# Around Two Tryptophans: A Minibinder on an Lrp/AsnC Family Regulator

Start with a tryptophan. It sits near the beginning of the target chain, a second one lies three residues before it, and in the starting model a binder helix and strand closed around the pair. The target was an Lrp/AsnC family transcriptional regulator from Micromonospora, and the sequence shown may be only one domain of it. Nothing here was measured: the structures were predicted, and the binding verdicts were computed from those predicted interfaces.

Target sequence: MTSRWSRWPEPEPAPDGVPAGDEPERRHEALIGVRLTAATPGSHLLEYLRTEPCAVAAWWIAADLDAVVRLSADSLTMLHRAVADLRRRGGAEVVVTLSILRPLDLSEATPKKLATSA

Starting minibinder, 94 residues: DNSDDDLFFLFIGYDKKTNKFSFYLEGKNKKKKRKISRIMREFFPSLEKKVSKDYTDPFVHIKLDGDDLTIYAYLTDKKGKTLRFTFDIDIKNQ

A model of the two together, with the target as the first chain:
Amino acid sequence: MTSRWSRWPEPEPAPDGVPAGDEPERRHEALIGVRLTAATPGSHLLEYLRTEPCAVAAWWIAADLDAVVRLSADSLTMLHRAVADLRRRGGAEVVVTLSILRPLDLSEATPKKLATSA
Amino acid sequence: DNSDDDLFFLFIGYDKKTNKFSFYLEGKNKKKKRKISRIMREFFPSLEKKVSKDYTDPFVHIKLDGDDLTIYAYLTDKKGKTLRFTFDIDIKNQ
Repeated sequence: MTSRWSRWPEPEPAPDGVPAGDEPERRHEALIGVRLTAATPGSHLLEYLRTEPCAVAAWWIAADLDAVVRLSADSLTMLHRAVADLRRRGGAEVVVTLSILRPLDLSEATPKKLATSA
Repeated sequence: DNSDDDLFFLFIGYDKKTNKFSFYLEGKNKKKKRKISRIMREFFPSLEKKVSKDYTDPFVHIKLDGDDLTIYAYLTDKKGKTLRFTFDIDIKNQ
């Protein structure tokens, strides 16, 4: 452990989460796995997510996680802030994060004629 | 079609009760994947120490440009301020 990791570099204040207005091409996305706290109804998470502009989709999960939330933001700083706000205001523990670097294109690659019963 | 051999996905689990991170790195470039995985295996215990002492809300993002790996660690300090730590690592000789 006497490595480069013994002394972290000086931190910076994270840049303001508001981009310069034409941060043009690239959105930053993440999937956030959450577990509701024991005293929190699931409706609380849903109500919160409806107010969070970075929340673009969410699903209830039948597993060790209670839900997965897809966040989309114009900067990494804004993405981090959305995750922190979800933890503080969503009534849920954030258990896992997955950064989405590039969405998969699920559209049909093969040309498709109109669906006729020829 | 957009196959970039340097495209990597970093999956991070965090267990708050034990303050332990786990990760899984996925990517097509096996040589770079091994190098980055070695680096991340050392990074996460160091992050655990930061989170156990002074910081909360860990969020990690990596970026690779050729052999230049950048690790961004976003943390919240005790005053509630979001800070960014940046590690720039040349993986060529890892």

The two tryptophans are the target's Trp5 and Trp8. Binder helix 1 lay against both. Binder strand 5 ran beside the target's Pro11 to Ala14 stretch, and binder strand 1 paired with the target strand from Glu93 to Arg102. The starting design was the first current lead.

## The helix, strand 5 and the tryptophans

The opening mutant carried L47F, L83I and R84N. In the lead, the binder's Leu47, on helix 1, packed against the target's Trp8. On strand 5, Leu83 touched Pro11, and Arg84 held Glu12 through a salt bridge and a backbone hydrogen bond. This mutant was a poorer predicted binder, so the lead stayed. Its model gave no trustworthy placement for the new side chains. One likely factor was R84N, since asparagine has no positive charge to offer Glu12, but three replacements came together.

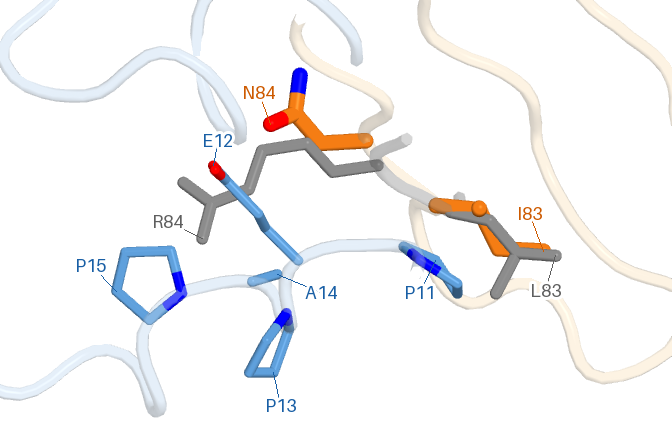
Close-up of R84N and L83I near the target's Glu12 and Pro11, with the old side chains in gray, the new ones in orange and the target's residues in blue. These views use one predicted model apiece and draw its polar contacts as dashes; the description keeps to bonds found in a majority of the models.

Next came a single replacement, A73V. The binder's Ala73, on strand 4, rested on the target's Trp8. The mutant ranked level with the lead and was not carried forward. Val73 still rested on Trp8, so a slightly larger nonpolar side chain probably changed little there.

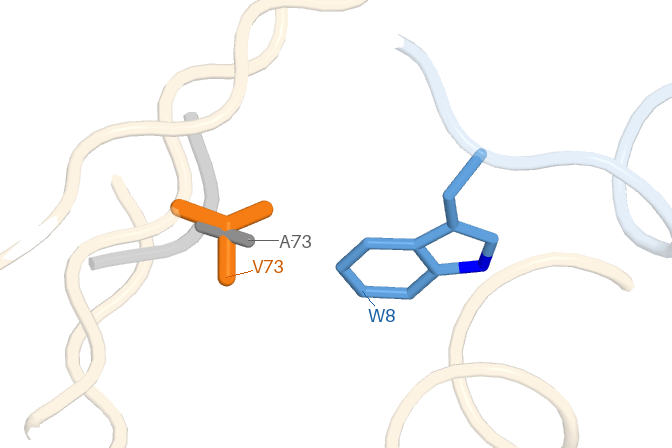
Close-up of A73V beside the target's Trp8.

Another mutant combined Y74E, R84E and I89S. The binder's Tyr74, on strand 4, covered the target's Ala14, Leu76 and His80. Arg84 paired with Glu12, and Ile89, late in strand 5, lay on Arg4 and Trp5. This mutant ranked lower, and the lead stood. The new contacts could not be read with confidence. R84E probably hurt, because it set a negative charge near the target's own Glu12, though its share cannot be separated.

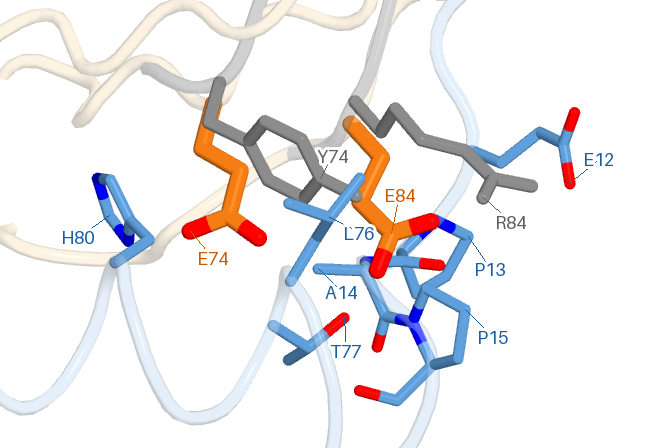
Close-up of Y74E and R84E, laid onto the earlier design's pose, near the target's Glu12, Ala14, Leu76 and His80.

## The helix face over Trp5 and Trp8

Then F9L, F43E and Y74F were tried together. The binder's Phe9, on strand 1, had no steady target contact. Phe43, on helix 1, packed on both Trp5 and Trp8, while Tyr74 covered Ala14, Leu76 and His80. The result was a poorer predicted binder, and the lead was kept. No reliable pose emerged. F43E is a plausible culprit, as it traded an aromatic ring for a charge between two tryptophans, but the test did not isolate it.

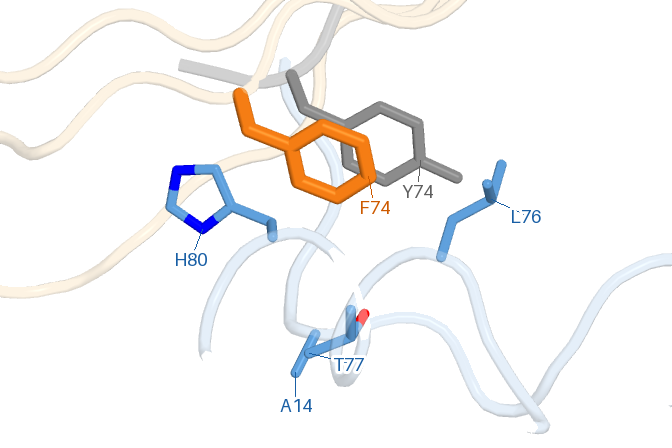
Close-up of Y74F near the target's Ala14, Leu76, Thr77 and His80.

F9E, S46L and Q94M followed. The binder's Ser46, on helix 1, packed on Trp8 and made side-chain hydrogen bonds to Trp8 and to the backbone of Trp5. Phe9 again had no steady contact, and Gln94, at the chain's end, only grazed Arg4. This mutant also ranked below the lead, which did not change. Its interface was not modelled clearly enough to list new contacts. Leucine cannot make serine's side-chain hydrogen bonds, which may explain part of the loss.

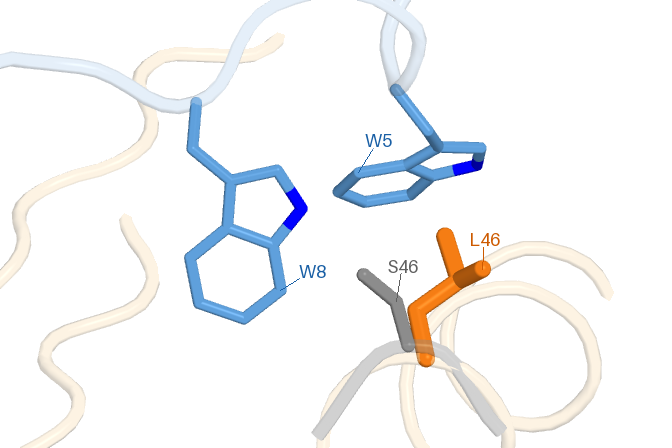
Close-up of S46L beside the target's Trp5 and Trp8.

The same serine was changed again in a mutant with F11L, S46A and A73G. The binder's Phe11, on strand 1, packed on the target's Leu98; Ser46 held the tryptophans as before, and Ala73 rested on Trp8. The mutant was a poorer predicted binder, and the lead remained. The new contacts were again uncertain. Alanine is small like serine but lacks its hydroxyl, so lost hydrogen bonding could have contributed alongside the other two changes.

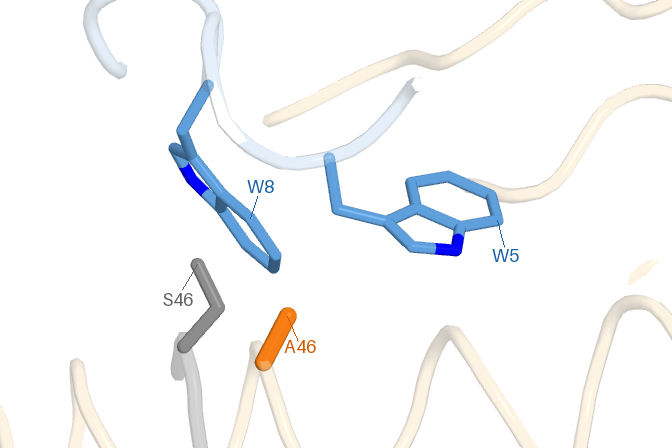
Close-up of S46A beside the target's Trp5 and Trp8.

With D57W, Y72V and F87L, the replacements spread wider. The binder's Asp57, in a loop, made a salt bridge with the target's Arg88, packed on Ala84 and gave a backbone hydrogen bond to His80. Tyr72, on strand 4, packed on Leu76, and Phe87, on strand 5, touched Trp5, Trp8 and Pro9. This mutant ranked lower, leaving the lead in place. No dependable contacts could be assigned. D57W removed the negative charge facing Arg88, a reasonable suspect among three.

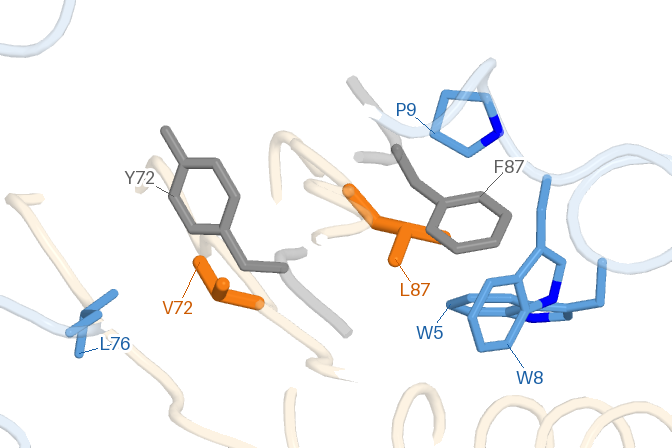
Close-up of F87L and Y72V near the target's Trp5, Trp8, Pro9 and Leu76.

## Strand pairing and the Pro11 to Ala14 stretch

F8L and G13S both fell on binder strand 1. Phe8 lightly brushed the target's Leu101, and Gly13 did the same with Val95 and Val96. The pair ranked about equal to the lead and was set aside. Leu8 and Ser13 kept those same light contacts, so there was probably little to gain or lose.

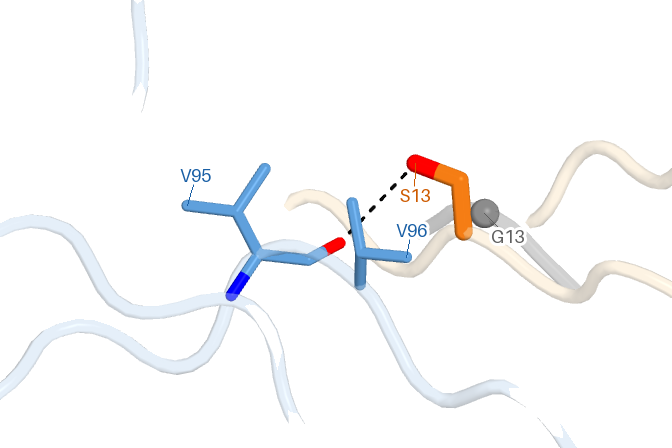
Close-up of G13S beside the target's Val95 and Val96.

T82P and L83Y came next, side by side on strand 5. The binder's Thr82 shared a backbone hydrogen bond with the target's Ala14 and packed on Ala14 and His80; Leu83 packed on Pro11. This mutant was a better predicted binder and became the current lead. Pro82 kept the backbone bond and the Ala14 contact but lost His80, while Tyr83 reached Pro11, Glu12 and Pro13. The larger aromatic side chain at 83 may have helped by covering more of the target, although the two effects were never separated.

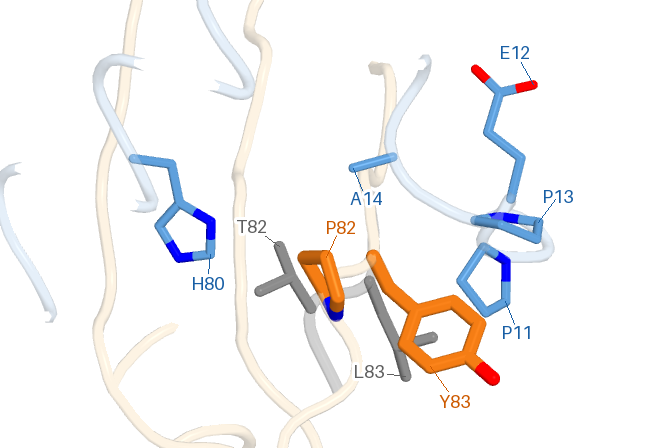
Close-up of T82P and L83Y near the target's Pro11, Glu12, Pro13, Ala14 and His80.

On that new lead, K16A was tested alone. The binder's Lys16, in the loop after strand 1, had no steady target contact. The mutant ranked higher and took over as lead. Ala16 now shared a backbone hydrogen bond with the target's Glu93. Phe8 gained backbone pairing and packing with Leu101, and Phe9 packed on Ile100. Fuller strand contact fits the gain, but the contacts do not show why a shorter side chain brought it about.

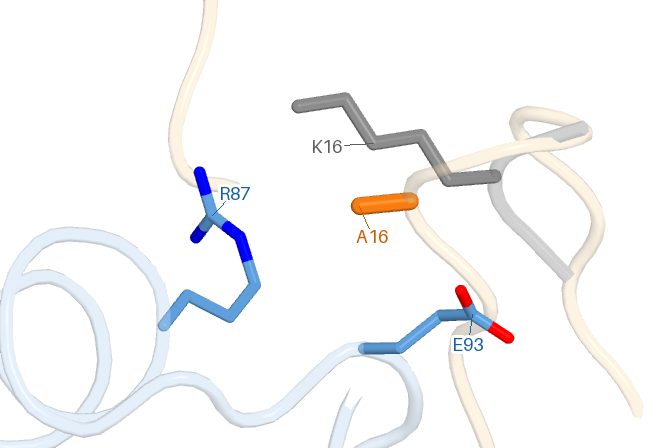
Close-up of K16A near the target's Arg87 and Glu93.

R84H was also a lone replacement. In this lead, the binder's Arg84 held the target's Glu12 by salt bridge and backbone hydrogen bond, and packed on Glu12 and Pro15. The mutant was a poorer predicted binder, so Arg84 was retained. His84 kept the backbone bond, made a side-chain hydrogen bond to Glu12, and packed on Glu12, Pro15 and Asp16. Nearby, Phe85 gained Pro9 and Glu10, while Tyr74 lost Ala14. Histidine is usually mostly uncharged near neutral pH, so it was probably a weaker partner for Glu12.

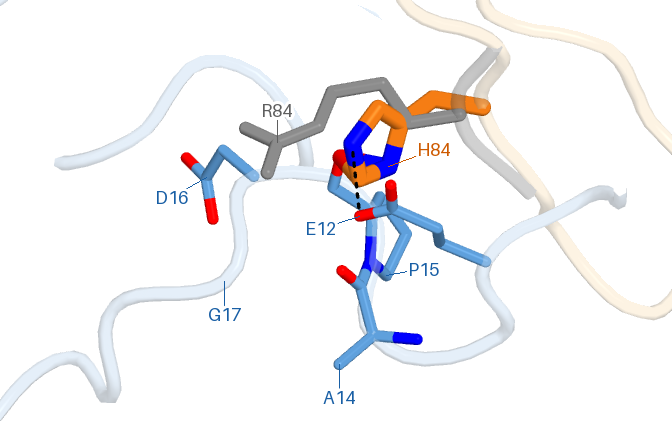
Close-up of R84H near the target's Glu12, Pro15 and Asp16.

## The far strand, from Glu93 to Arg102

A mutant with D6M, L10I and Y74S followed. The binder's Asp6, before strand 1, came only marginally near the target's Arg102. Leu10 paired through its backbone with Ser99, and Tyr74 covered Ala14, Leu76 and His80. This mutant ranked far lower, and the lead held. The model offered no firm placement for the replacements. Serine is much smaller than tyrosine and would be expected to leave that patch less covered, but this cannot be called the sole cause.

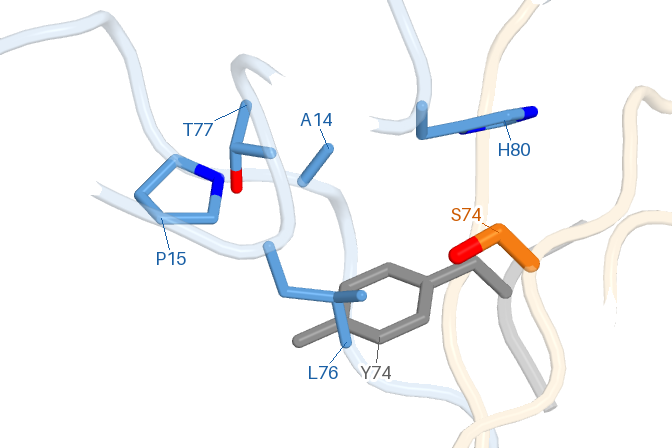
Close-up of Y74S near the target's Ala14, Leu76, Thr77 and His80.

K17Y, S46K and Q94E were then combined. The binder's Lys17 packed on the target's Glu93, Ser46 hydrogen-bonded to both tryptophans, and Gln94 hydrogen-bonded to Arg4. The mutant was a far poorer predicted binder, and the lead went unchanged. Tyr17 made a hydrogen bond to Glu93 and Glu94 a salt bridge with Arg4, yet Lys46 only packed on the tryptophans. Phe8 lost its contacts with Leu101, and Ser3 its backbone bond to Arg102. The missing hydrogen bonds at 46 may have mattered, as may the loosened strand.

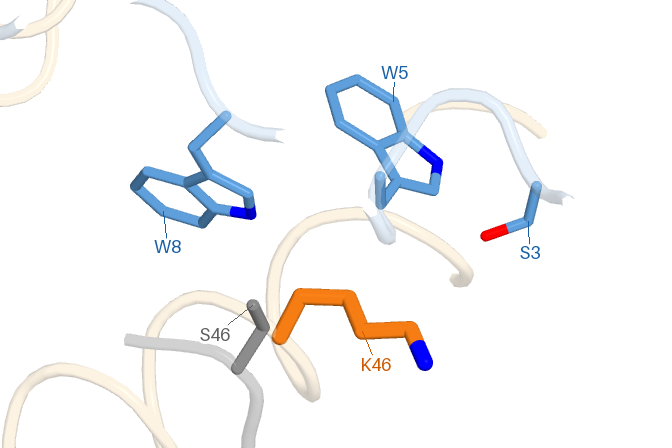
Close-up of S46K near the target's Ser3, Trp5 and Trp8.

G13S, D15K and A73V went in together. The binder's Asp15, at the end of strand 1, made a salt bridge with the target's Arg35 but sat close to the like-charged Glu93, and packed on Val94. Gly13 brushed Val95 and Val96, and Ala73 packed on Trp8. This mutant ranked higher and became the lead. Lys15 now formed a salt bridge with Glu93, Ser13 stayed a light contact, and Val73 stayed on Trp8. Ala16 and Lys17 lost their Glu93 contacts. Turning a repulsion into an attraction at 15 is the likeliest reason, since G13S and A73V had looked neutral in earlier mutants.

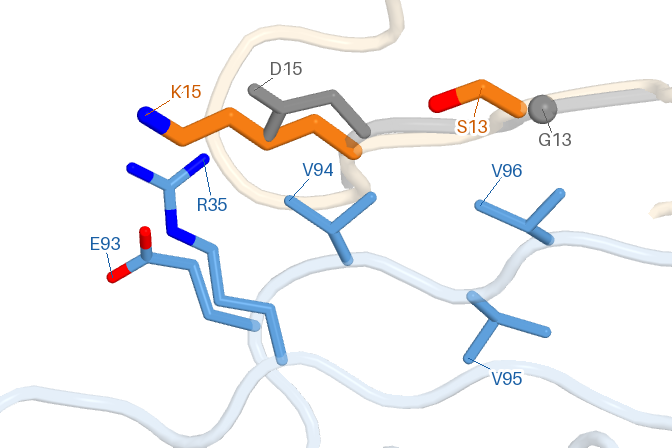
Close-up of D15K and G13S near the target's Arg35, Glu93, Val94, Val95 and Val96.

L7S, F8L and Y24L were next. The binder's Leu7, just before strand 1, packed on the target's Arg102 and Leu104. Phe8 paired with and packed on Leu101, and Tyr24, on strand 2, had no steady contact. The mutant was a better predicted binder and became the lead. Ser7 kept only Leu104, Leu8 extended its pairing and packing to Arg102, and Leu24 still touched nothing steadily. Asp6 gained a salt bridge with Arg102, even though the binder's Lys32 now lay near that same positive charge. The new Asp6 charge pair may account for some of the gain.

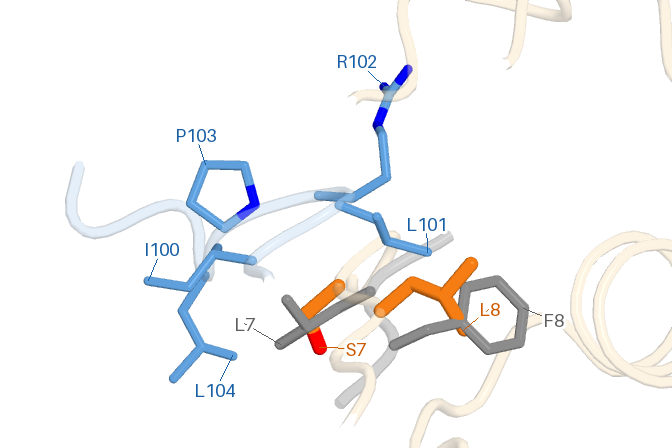
Close-up of F8L and L7S near the target's Leu101, Arg102 and Leu104.

## Helix 1 and the outer strands

I36T and E42W both changed helix 1. The binder's Ile36 packed on the target's Leu101, and Glu42 hydrogen-bonded to Trp5 and packed on it. This mutant ranked far lower and was dropped. Its contacts could not be trusted. Threonine is more polar than isoleucine, and tryptophan is far bulkier than glutamate; either change might have disturbed the helix face.

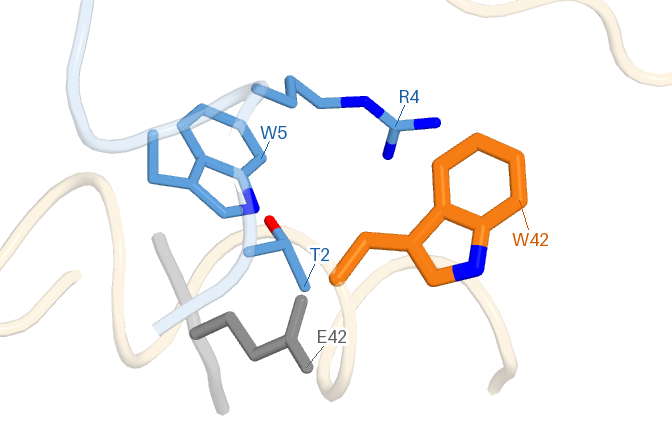
Close-up of E42W, laid onto the earlier design's pose, near the target's Thr2, Arg4 and Trp5.

Y55F was a single replacement in a loop, where the binder's Tyr55 scarcely reached the target's Pro11. It ranked on a par with the lead, which was kept. Phe55 made no steady contact, and losing so slight a touch probably cost little.

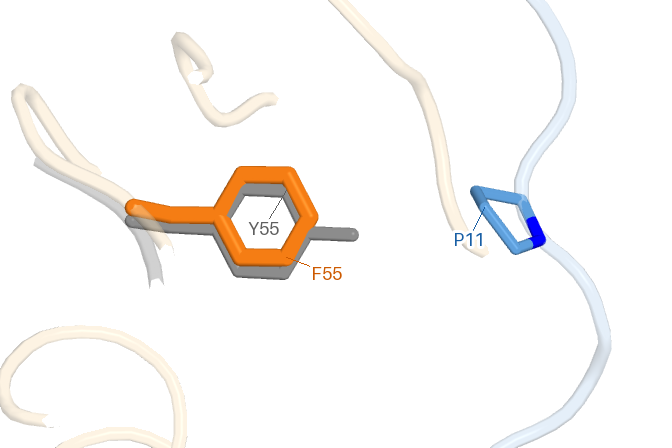
Close-up of Y55F beside the target's Pro11.

I62L and R84G were paired. The binder's Ile62, on strand 3, packed on the target's Leu101, and Arg84 held Glu12 by charge, packing and backbone. The mutant was a poorer predicted binder, and the lead stayed. Leu62 showed a backbone hydrogen bond to Ser99 instead of packing on Leu101, and Gly84 kept only the backbone bond to Glu12. Phe85 gained Pro9, while Lys15 lost Glu93. With no side chain to pair with Glu12, glycine probably contributed to the loss.

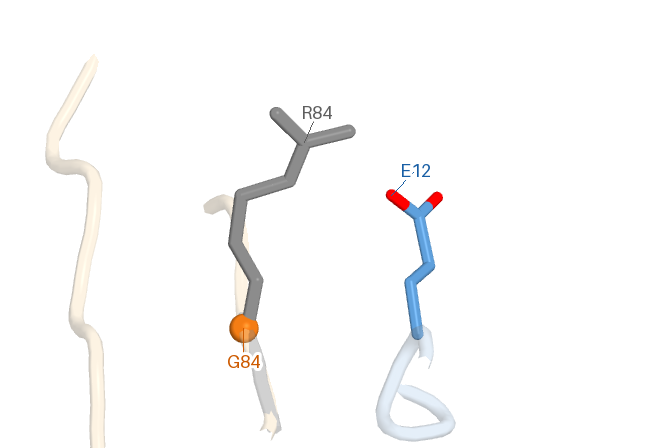
Close-up of R84G beside the target's Glu12.

H61F and P82F were made together. The binder's His61, on strand 3, packed on the target's Leu76, and Pro82 paired with and packed on Ala14. The mutant ranked far lower, so the lead survived. Phe61 still packed on Leu76. Phe82 kept the backbone bond but packed on Thr77, His80 and Arg81 instead of Ala14. Asp57 gained a salt bridge with Arg87, Ala16 packed on Arg87 and Phe85 on Pro9, while Lys15 lost its salt bridge and Tyr83 its Glu12 contact. The contacts do not readily explain so large a drop.

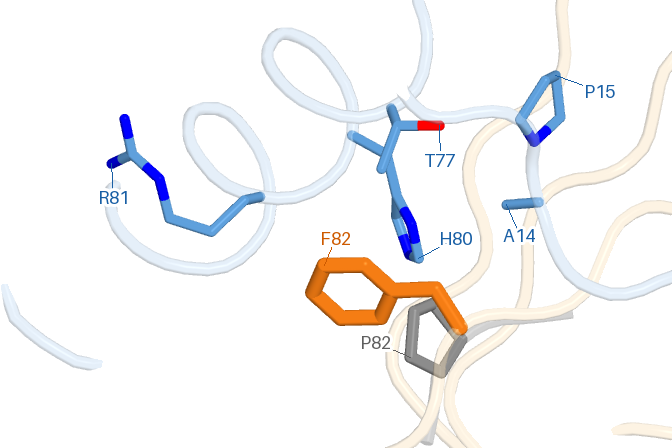
Close-up of P82F near the target's Ala14, Thr77, His80 and Arg81.

That left the mutant built with L7S, F8L and Y24L as the overall best, a far better predicted binder than the starting design. It also carried G13S, D15K, K16A, A73V, T82P and L83Y.

Final design: DNSDDDSLFLFISYKAKTNKFSFLLEGKNKKKKRKISRIMREFFPSLEKKVSKDYTDPFVHIKLDGDDLTIYVYLTDKKGKPYRFTFDIDIKNQ

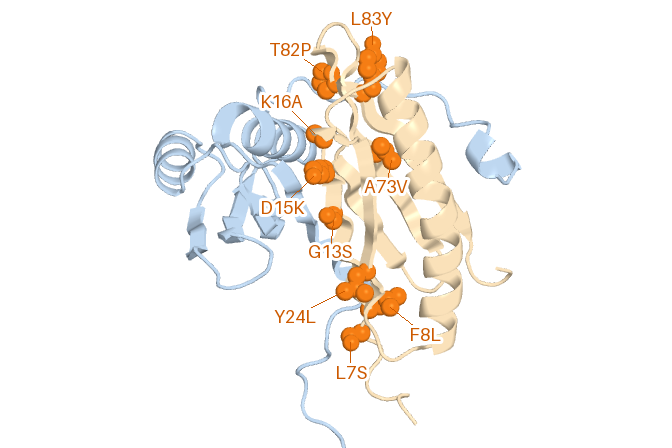
The whole final complex, with the target in pale blue, the binder in pale orange, and the side chains that differ from the start as orange spheres.

## What this target wants from a binder

The predictions favored an arginine at binder position 84, facing the target's Glu12. Asparagine, glutamate, histidine and glycine all went with lower rankings, and histidine did so alone. Near Glu93, they favored lysine at 15, with some doubt because it arrived in company, and a small alanine at 16, which was tested alone.

Around Trp5 and Trp8, the safest reading is to keep Phe43 aromatic and Ser46 small and able to hydrogen-bond. Leucine, alanine and lysine at 46 all appeared in poorer predicted binders, though always with other changes. Glu42 also looks worth keeping. Position 73 accepted either alanine or valine.

Beside Pro11 to Ala14, proline at 82 with tyrosine at 83 was favored as a pair. Tyr74 is best left alone: glutamate, phenylalanine and serine there all came in lower-ranked combinations. Along strand 1, backbone pairing with the target's strand should be preserved, and Asp6 can serve as a partner for Arg102.

What to avoid is negative charge near Glu12 or Glu93, and loss of the hydrogen bonds at the tryptophans. Nor should contacts simply be counted: some lower-ranked mutants gained new ones. All of this is what the predictions favor, and whether any of these designs binds remains unknown.